# Editing a minibinder against a DUF2383 domain-containing protein

Our target is a DUF2383 domain-containing protein from Cytophagales: MATITGETARAYNDLVEINETAAKGYQEAAEGVTSPDLKSKLSELSQQRAQFASELNQHARQYGINPANETTVEGVVADAAAAVHRGWINIKSAITGQDDSAILGECETGDATALKSYETALQSQELPVEARNVIQKQHGEILSAKNWITQQKGTR

We start from this minibinder: MSVAEILRALRELEERVVREGLAPKEAEIEAVDAYYAIRDRLNTLEEFEEYKALMEELSPYFLDESFFELYVERLRRRVEAKRAQ

Predicted starting complex, target first:
Amino acid sequence: MATITGETARAYNDLVEINETAAKGYQEAAEGVTSPDLKSKLSELSQQRAQFASELNQHARQYGINPANETTVEGVVADAAAAVHRGWINIKSAITGQDDSAILGECETGDATALKSYETALQSQELPVEARNVIQKQHGEILSAKNWITQQKGTR
Amino acid sequence: MSVAEILRALRELEERVVREGLAPKEAEIEAVDAYYAIRDRLNTLEEFEEYKALMEELSPYFLDESFFELYVERLRRRVEAKRAQ
């Protein structure tokens, strides 16, 4: 029922875009790693992030969240989604090196940055209970994925 | 920055990439920054089509061309959402 506007709407829509970016980033990582078990898991994470974006979009319609309701920022834009996206740009360089550990490192950095964006969104007191529950659940799943990646780097 | 100024910055980026050989990573970073600057301001299909055309010219120079389609699709959705109101 409540319509989300302003900075909360921006933070929510940024999570959608962050997950779309991560889905693409994990797709590239899965194509680039040499280990079959890593290919399988990173492809699974790509699908997971696409599903997260879809889930957030589904709920956005219920809350009246859309680009017209976001706060517009004049001048230089400091944007959490932009920072996450810039982190994923390095994935292609890591793939060129054919170094599974380096590719995992870029994934780890991408997820670490995404988690900060989730935590920022969760600070909003204006999130409806259902939206907060979805975001918190996704945060937990991203954290689990990041921890798995860290463990894989340690054994390689 | 206005939409016109951001589109001009993308045209200038294209010139720097083509004439000066700007490195793919730097070109891609500037294109990403331009996307996040323009996404809140773009309101018309005409503006969207100009952005799309510029990105079609730039994407071959990106470190990761696959993100081009993502930027364009996101902006299409945003413009359509604004016009539906």

Every structure and outcome here comes from computation, and none from a measurement of binding.

## R78F

We begin with R78F, in the binder's fourth helix, and computed binding goes down sharply. In the parent, meaning our best design so far, R78 forms salt bridges with target E17 and E70 and rests against target P67. The variant cannot be placed reliably on the target, so we have no new contacts to read. Phenylalanine carries no charge, and the missing partner for those glutamates is a likely cause. We keep the parent.

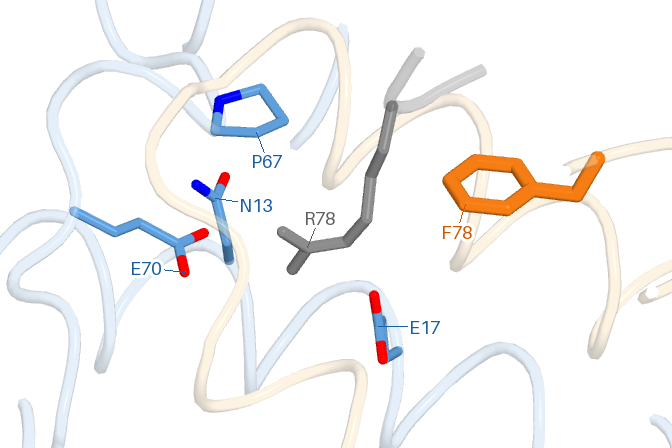
R78F laid onto the parent's pose, with the old side chain in gray, the new one in orange, and target N13, E17, P67 and E70 in blue. Throughout, dashed lines are the polar contacts of just the one model drawn; the discussion ignores those that don't recur across predictions.

## R74F

One helical turn earlier, R74F is computed to be favorable. Binder R74 makes salt bridges with target E17 and E20, plus hydrogen bonds to T21 and the E17 backbone. Phenylalanine gives these up and lies against target E17, E20 and H85, while binder Y36 gains a hydrogen bond to the backbone of target A81. Remember that glutamate has a hydrocarbon stem beneath its charge. A ring may suit those stems better than a flexible arginine does. This variant becomes the parent.

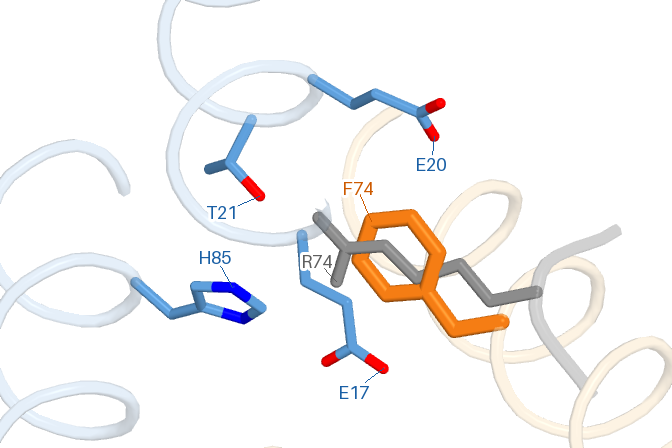
R74F beside target E17, E20, T21 and H85.

## R78F on the F74 parent

With F74 in place, R78F is computed to be strongly unfavorable. The parent's R78 still pairs with target E17 and E70, and again the variant has no dependable pose. So the same substitution has opposite effects just a turn apart, presumably because position 78 depends much more on charge.

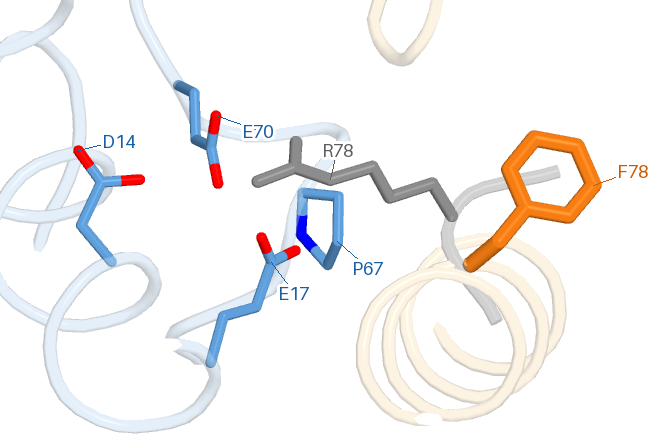
R78F laid onto the parent's pose, near target D14, E17, P67 and E70.

## L70N + R77Y

Next comes L70N + R77Y, and computed binding drops a long way. On the parent's fourth helix, L70 leans on target K24 and R77 forms a salt bridge with target E20. Asparagine offers less nonpolar surface, and tyrosine has no positive charge. Either loss could matter, but with paired edits and no trustworthy pose, we cannot separate them.

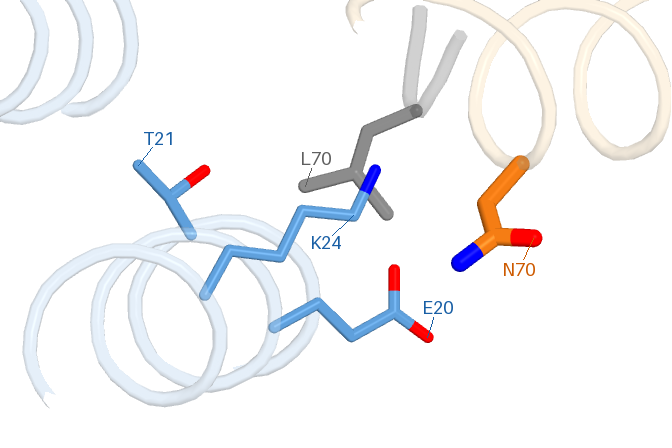
L70N beside target E20, T21 and K24.

## D33W + R78H + K82L

The combination D33W + R78H + K82L is computed to be very unfavorable. On the binder's second helix, D33 pairs with target R86, whereas tryptophan finds no lasting partner. Binder H78 still touches target P67 but loses the salt bridges to E17 and E70. At position 82, leucine meets target A68 just as lysine does. The whole binder also shifts, and its Y36 and Y71 lose hydrogen bonds. Lost charge pairing is a plausible cause, though no single edit is isolated.

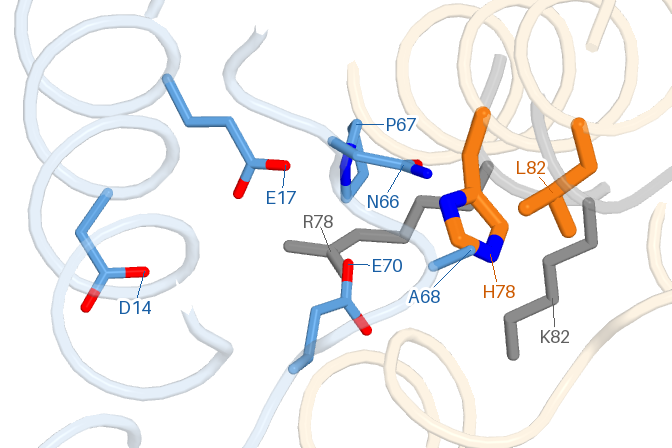
R78H and K82L among target D14, E17, N66, P67, A68 and E70.

## R78A

With R78A alone, computed binding goes down steeply. Alanine keeps none of the arginine's contacts with target E17, E70 and P67, and binder A81 loses touch with P67 too. A new backbone hydrogen bond from binder D40 to target T72 does not compensate. Since a tiny side chain fares badly here as well as a bulky one, we can infer that the trouble is the arginine's absence.

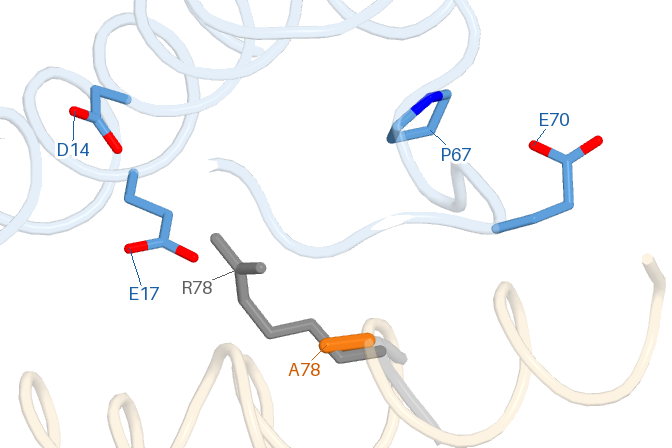
R78A near target D14, E17, P67 and E70.

## Y71R

Y71R, also on the fourth helix, is computed to be unfavorable. The parent's tyrosine sits against target H85 and hydrogen bonds to it. Arginine stays against H85 but makes its hydrogen bond to target T21. That exchange alone does not explain the drop; perhaps a charge is costly to tuck in beside the histidine.

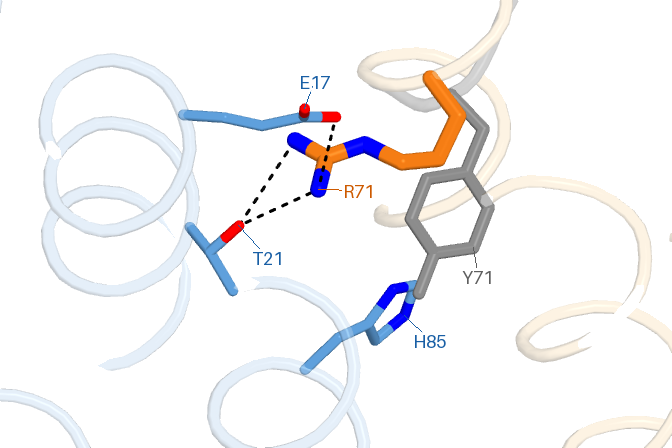
Y71R with target E17, T21 and H85.

## A81V

Near the binder's C terminus, A81V leaves computed binding about level. Alanine touches target P67, and valine touches N66 instead. Elsewhere, binder S66 picks up target K24 while binder K82 lets go of target A68. This looks like an even trade, and the parent still carries only R74F.

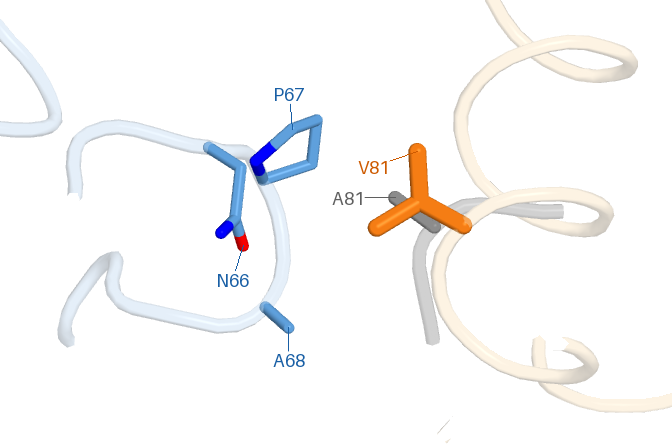
Binder edit A81V beside target N66, P67 and A68.

## I38L + D64A

Computed binding goes up with I38L + D64A. Binder position 38, in the second helix, has no sustained target contact before or after. The loop residue D64 touches target K92, but it also sits near the like charge of target E28. Alanine removes that charge and settles against target I89. Binder V32 gains contact with target R86 and I89, although binder K25 loses its hydrogen bond to target N90. Relief of repulsion is an appealing explanation, but I38L may contribute. We carry both edits forward.

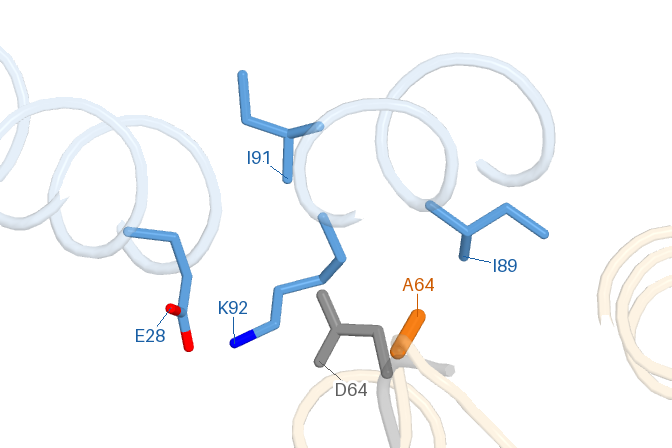
D64A among target E28, I89, I91 and K92.

## F74Q

Now take F74Q: computed binding goes down. The parent's ring covers target E17 and E20. Glutamine keeps contact with E17 and hydrogen bonds to E20, while several distant contacts rearrange, with binder A64 leaving target I89. Notice that arginine and glutamine each offer polar bonds here and each trail phenylalanine, which suggests that broad packing counts for more.

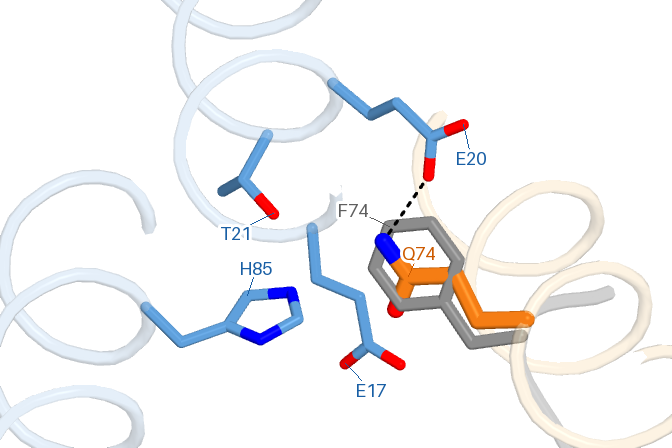
F74Q next to target E17, E20, T21 and H85.

## L63F + R78Q + A81V

Together, L63F + R78Q + A81V are computed to be strongly unfavorable. In the binder's loop, L63 only grazes target K92, whereas phenylalanine spreads across K92, S93 and T96. Binder position 81 moves from target P67 to A68. Glutamine at 78, however, holds none of the arginine's contacts. Given the earlier single edits, R78Q is our main suspect, and any benefit from L63F stays hidden.

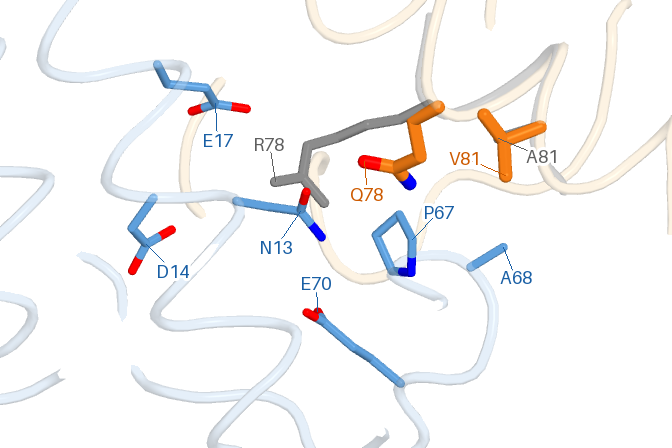
R78Q and A81V with target N13, D14, E17, P67, A68 and E70.

## R41P

R41P, in the loop after the binder's second helix, sends computed binding up. Arginine just brushes target E74, and proline has no regular target contact. The changes appear elsewhere: binder K25 and E28 gain packing against target I89, K25 regains its hydrogen bond to target N90, and binder V32 loses target R86 and I89. Proline may stiffen the loop, but the local contacts do not explain the gain. This is our new parent.

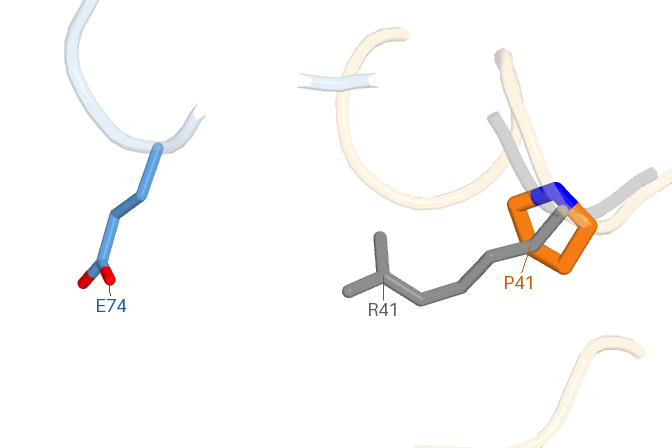
R41P near target E74.

## L70R

For L70R, computed binding falls sharply. The parent's leucine lies against target E20 and K24, and the variant has no reliable placement. Arginine could in principle pair with E20, but it would also bring positive charge toward K24. A reasonable reading is that this spot prefers nonpolar packing along their stems.

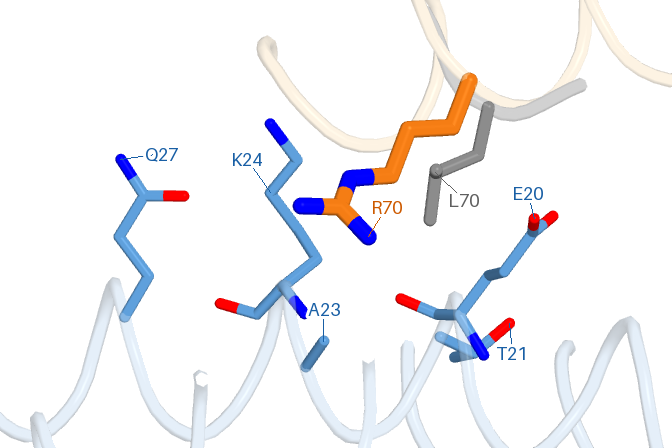
L70R laid onto the parent's pose, with target E20, T21, A23, K24 and Q27.

## P41R + E57K + Y71L

The variant P41R + E57K + Y71L is computed to be favorable. Neither the restored R41 nor position 57, in the binder's third helix, makes steady contact with the target. Leucine at 71 keeps the packing against target H85 and gives up the hydrogen bond, so that bond appears dispensable. Binder Y36 also gains packing with H85 and a hydrogen bond to the backbone of target A81. We cannot credit any one edit, and all three enter the parent.

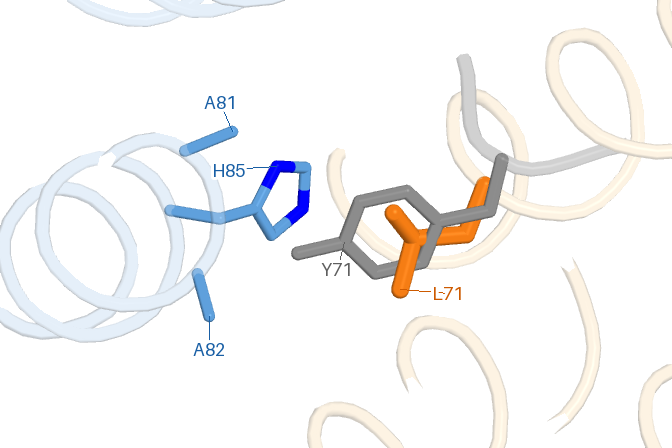
Y71L beside target A81, A82 and H85.

## D33E

D33E is computed to be roughly neutral. The binder's aspartate forms a salt bridge with target R86, while the longer glutamate makes only glancing contact. Apparently this particular bridge contributes little, at least while a negative charge stays nearby. We keep D33.

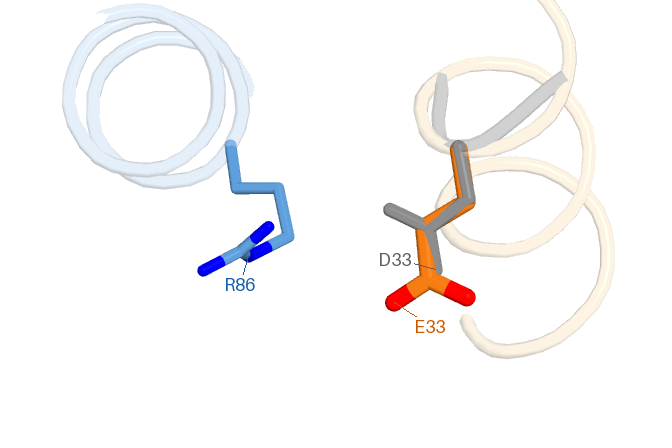
D33E with target R86.

## R39S + L70V + R78K

With R39S + L70V + R78K, computed binding goes far down. On the binder's second helix, serine loses R39's salt bridges to target D14 and E17. The shorter valine loses L70's packing against target T21 and K24. Lysine at 78 preserves the bridges to target E17 and E70, but leaves P67 and comes near the positive R10. Keeping the charge at 78 is therefore not enough in this combination, and we cannot say how lysine would fare alone.

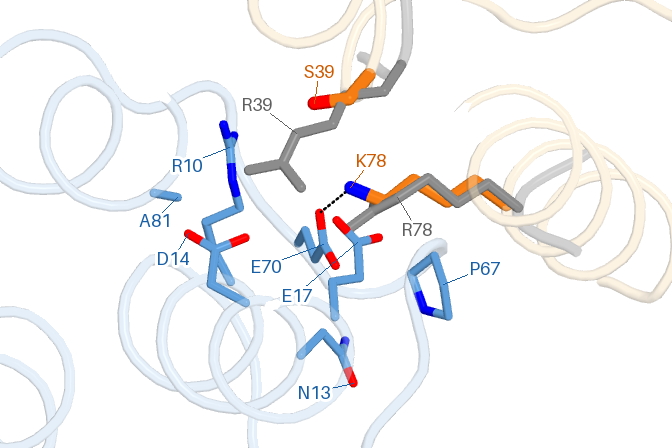
R78K and R39S among target R10, N13, D14, E17, P67, E70 and A81.

## A64N + F74M

A64N + F74M is computed to be unfavorable. Asparagine trades alanine's packing against target I89 for a hydrogen bond to that residue's backbone and contact with target K92. Methionine keeps target E17 but no longer covers E20. Losing the ring fits what we saw with F74Q, although the loop edit may share responsibility.

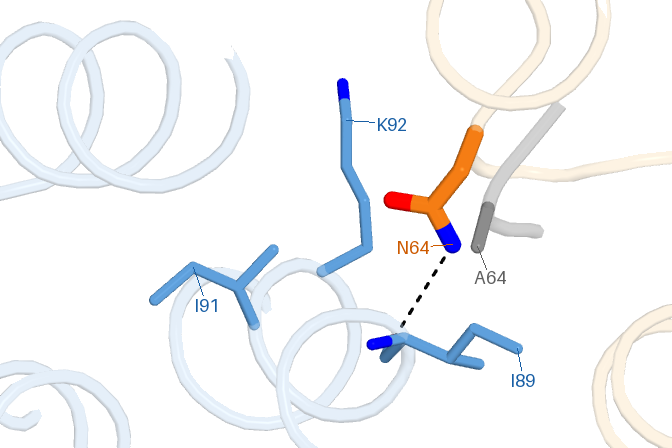
A64N beside target I89, I91 and K92.

## E28V + R39Q + A64D

Computed binding goes down heavily with E28V + R39Q + A64D. No pose is dependable, so we reason from the parent. There, binder E28 hardly reaches target I89, binder R39 pairs with target D14 and E17, and binder A64 rests on I89. Glutamine cannot form those salt bridges, and aspartate may restore the repulsion from target E28. Either could hurt, and the effect of E28V is unknown.

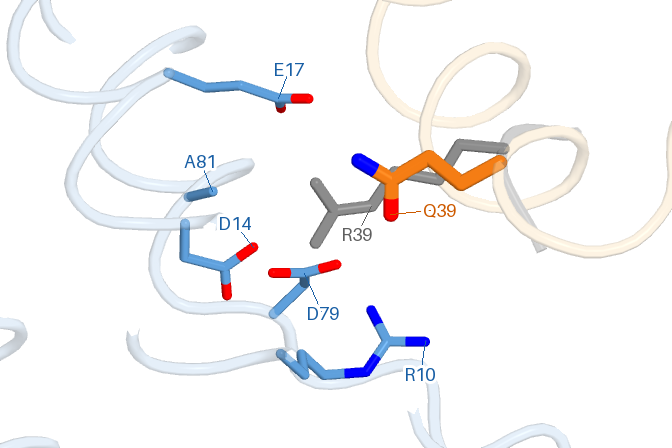
R39Q laid onto the parent's pose, near target R10, D14, E17, D79 and A81.

## I38L + E57K + D64A + Y71L + R74F

The best design overall comes from the P41R + E57K + Y71L variant. Relative to the start it carries I38L + E57K + D64A + Y71L + R74F, its computed binding is far better, and its interface is predicted with confidence.

Here is its sequence: MSVAEILRALRELEERVVREGLAPKEAEIEAVDAYYALRDRLNTLEEFEEYKALMEKLSPYFLAESFFELLVEFLRRRVEAKRAQ

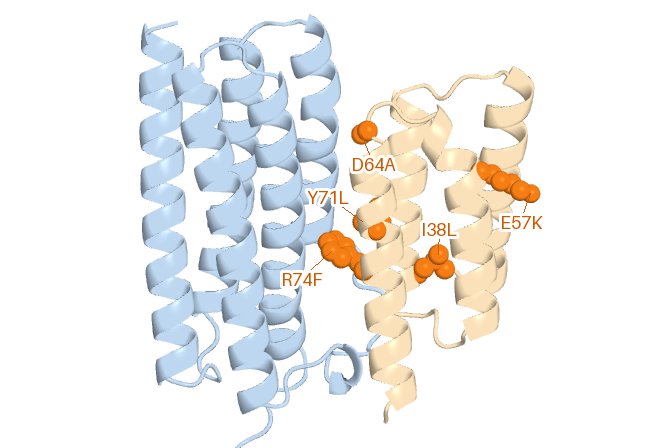
The whole complex, with the target in pale blue, the binder in pale orange, and side chains that differ from the start as orange spheres.

So what does this target want from a binder? The predictions favor positive charge facing its acidic patch. The clearest case is arginine at binder position 78, paired with target E17 and E70. Binder R39, facing target D14 and E17, and binder R77, facing target E20, also look worth keeping, though they change only alongside other edits.

Beside those charges, the predictions favor nonpolar packing: phenylalanine at 74 over target E17 and E20, leucine at 70 against target K24, and leucine or tyrosine at 71 against target H85. Alanine at 64 appears to suit target I89, on evidence from combined edits. Binder Y36 and F67 make broad aromatic contacts around target H85, but no variant tests them.

Avoid removing the charge at 78, putting arginine at 70 or 71, or trading the ring at 74 for a polar side chain. Be wary, too, of an acid at 64, so close to target E28.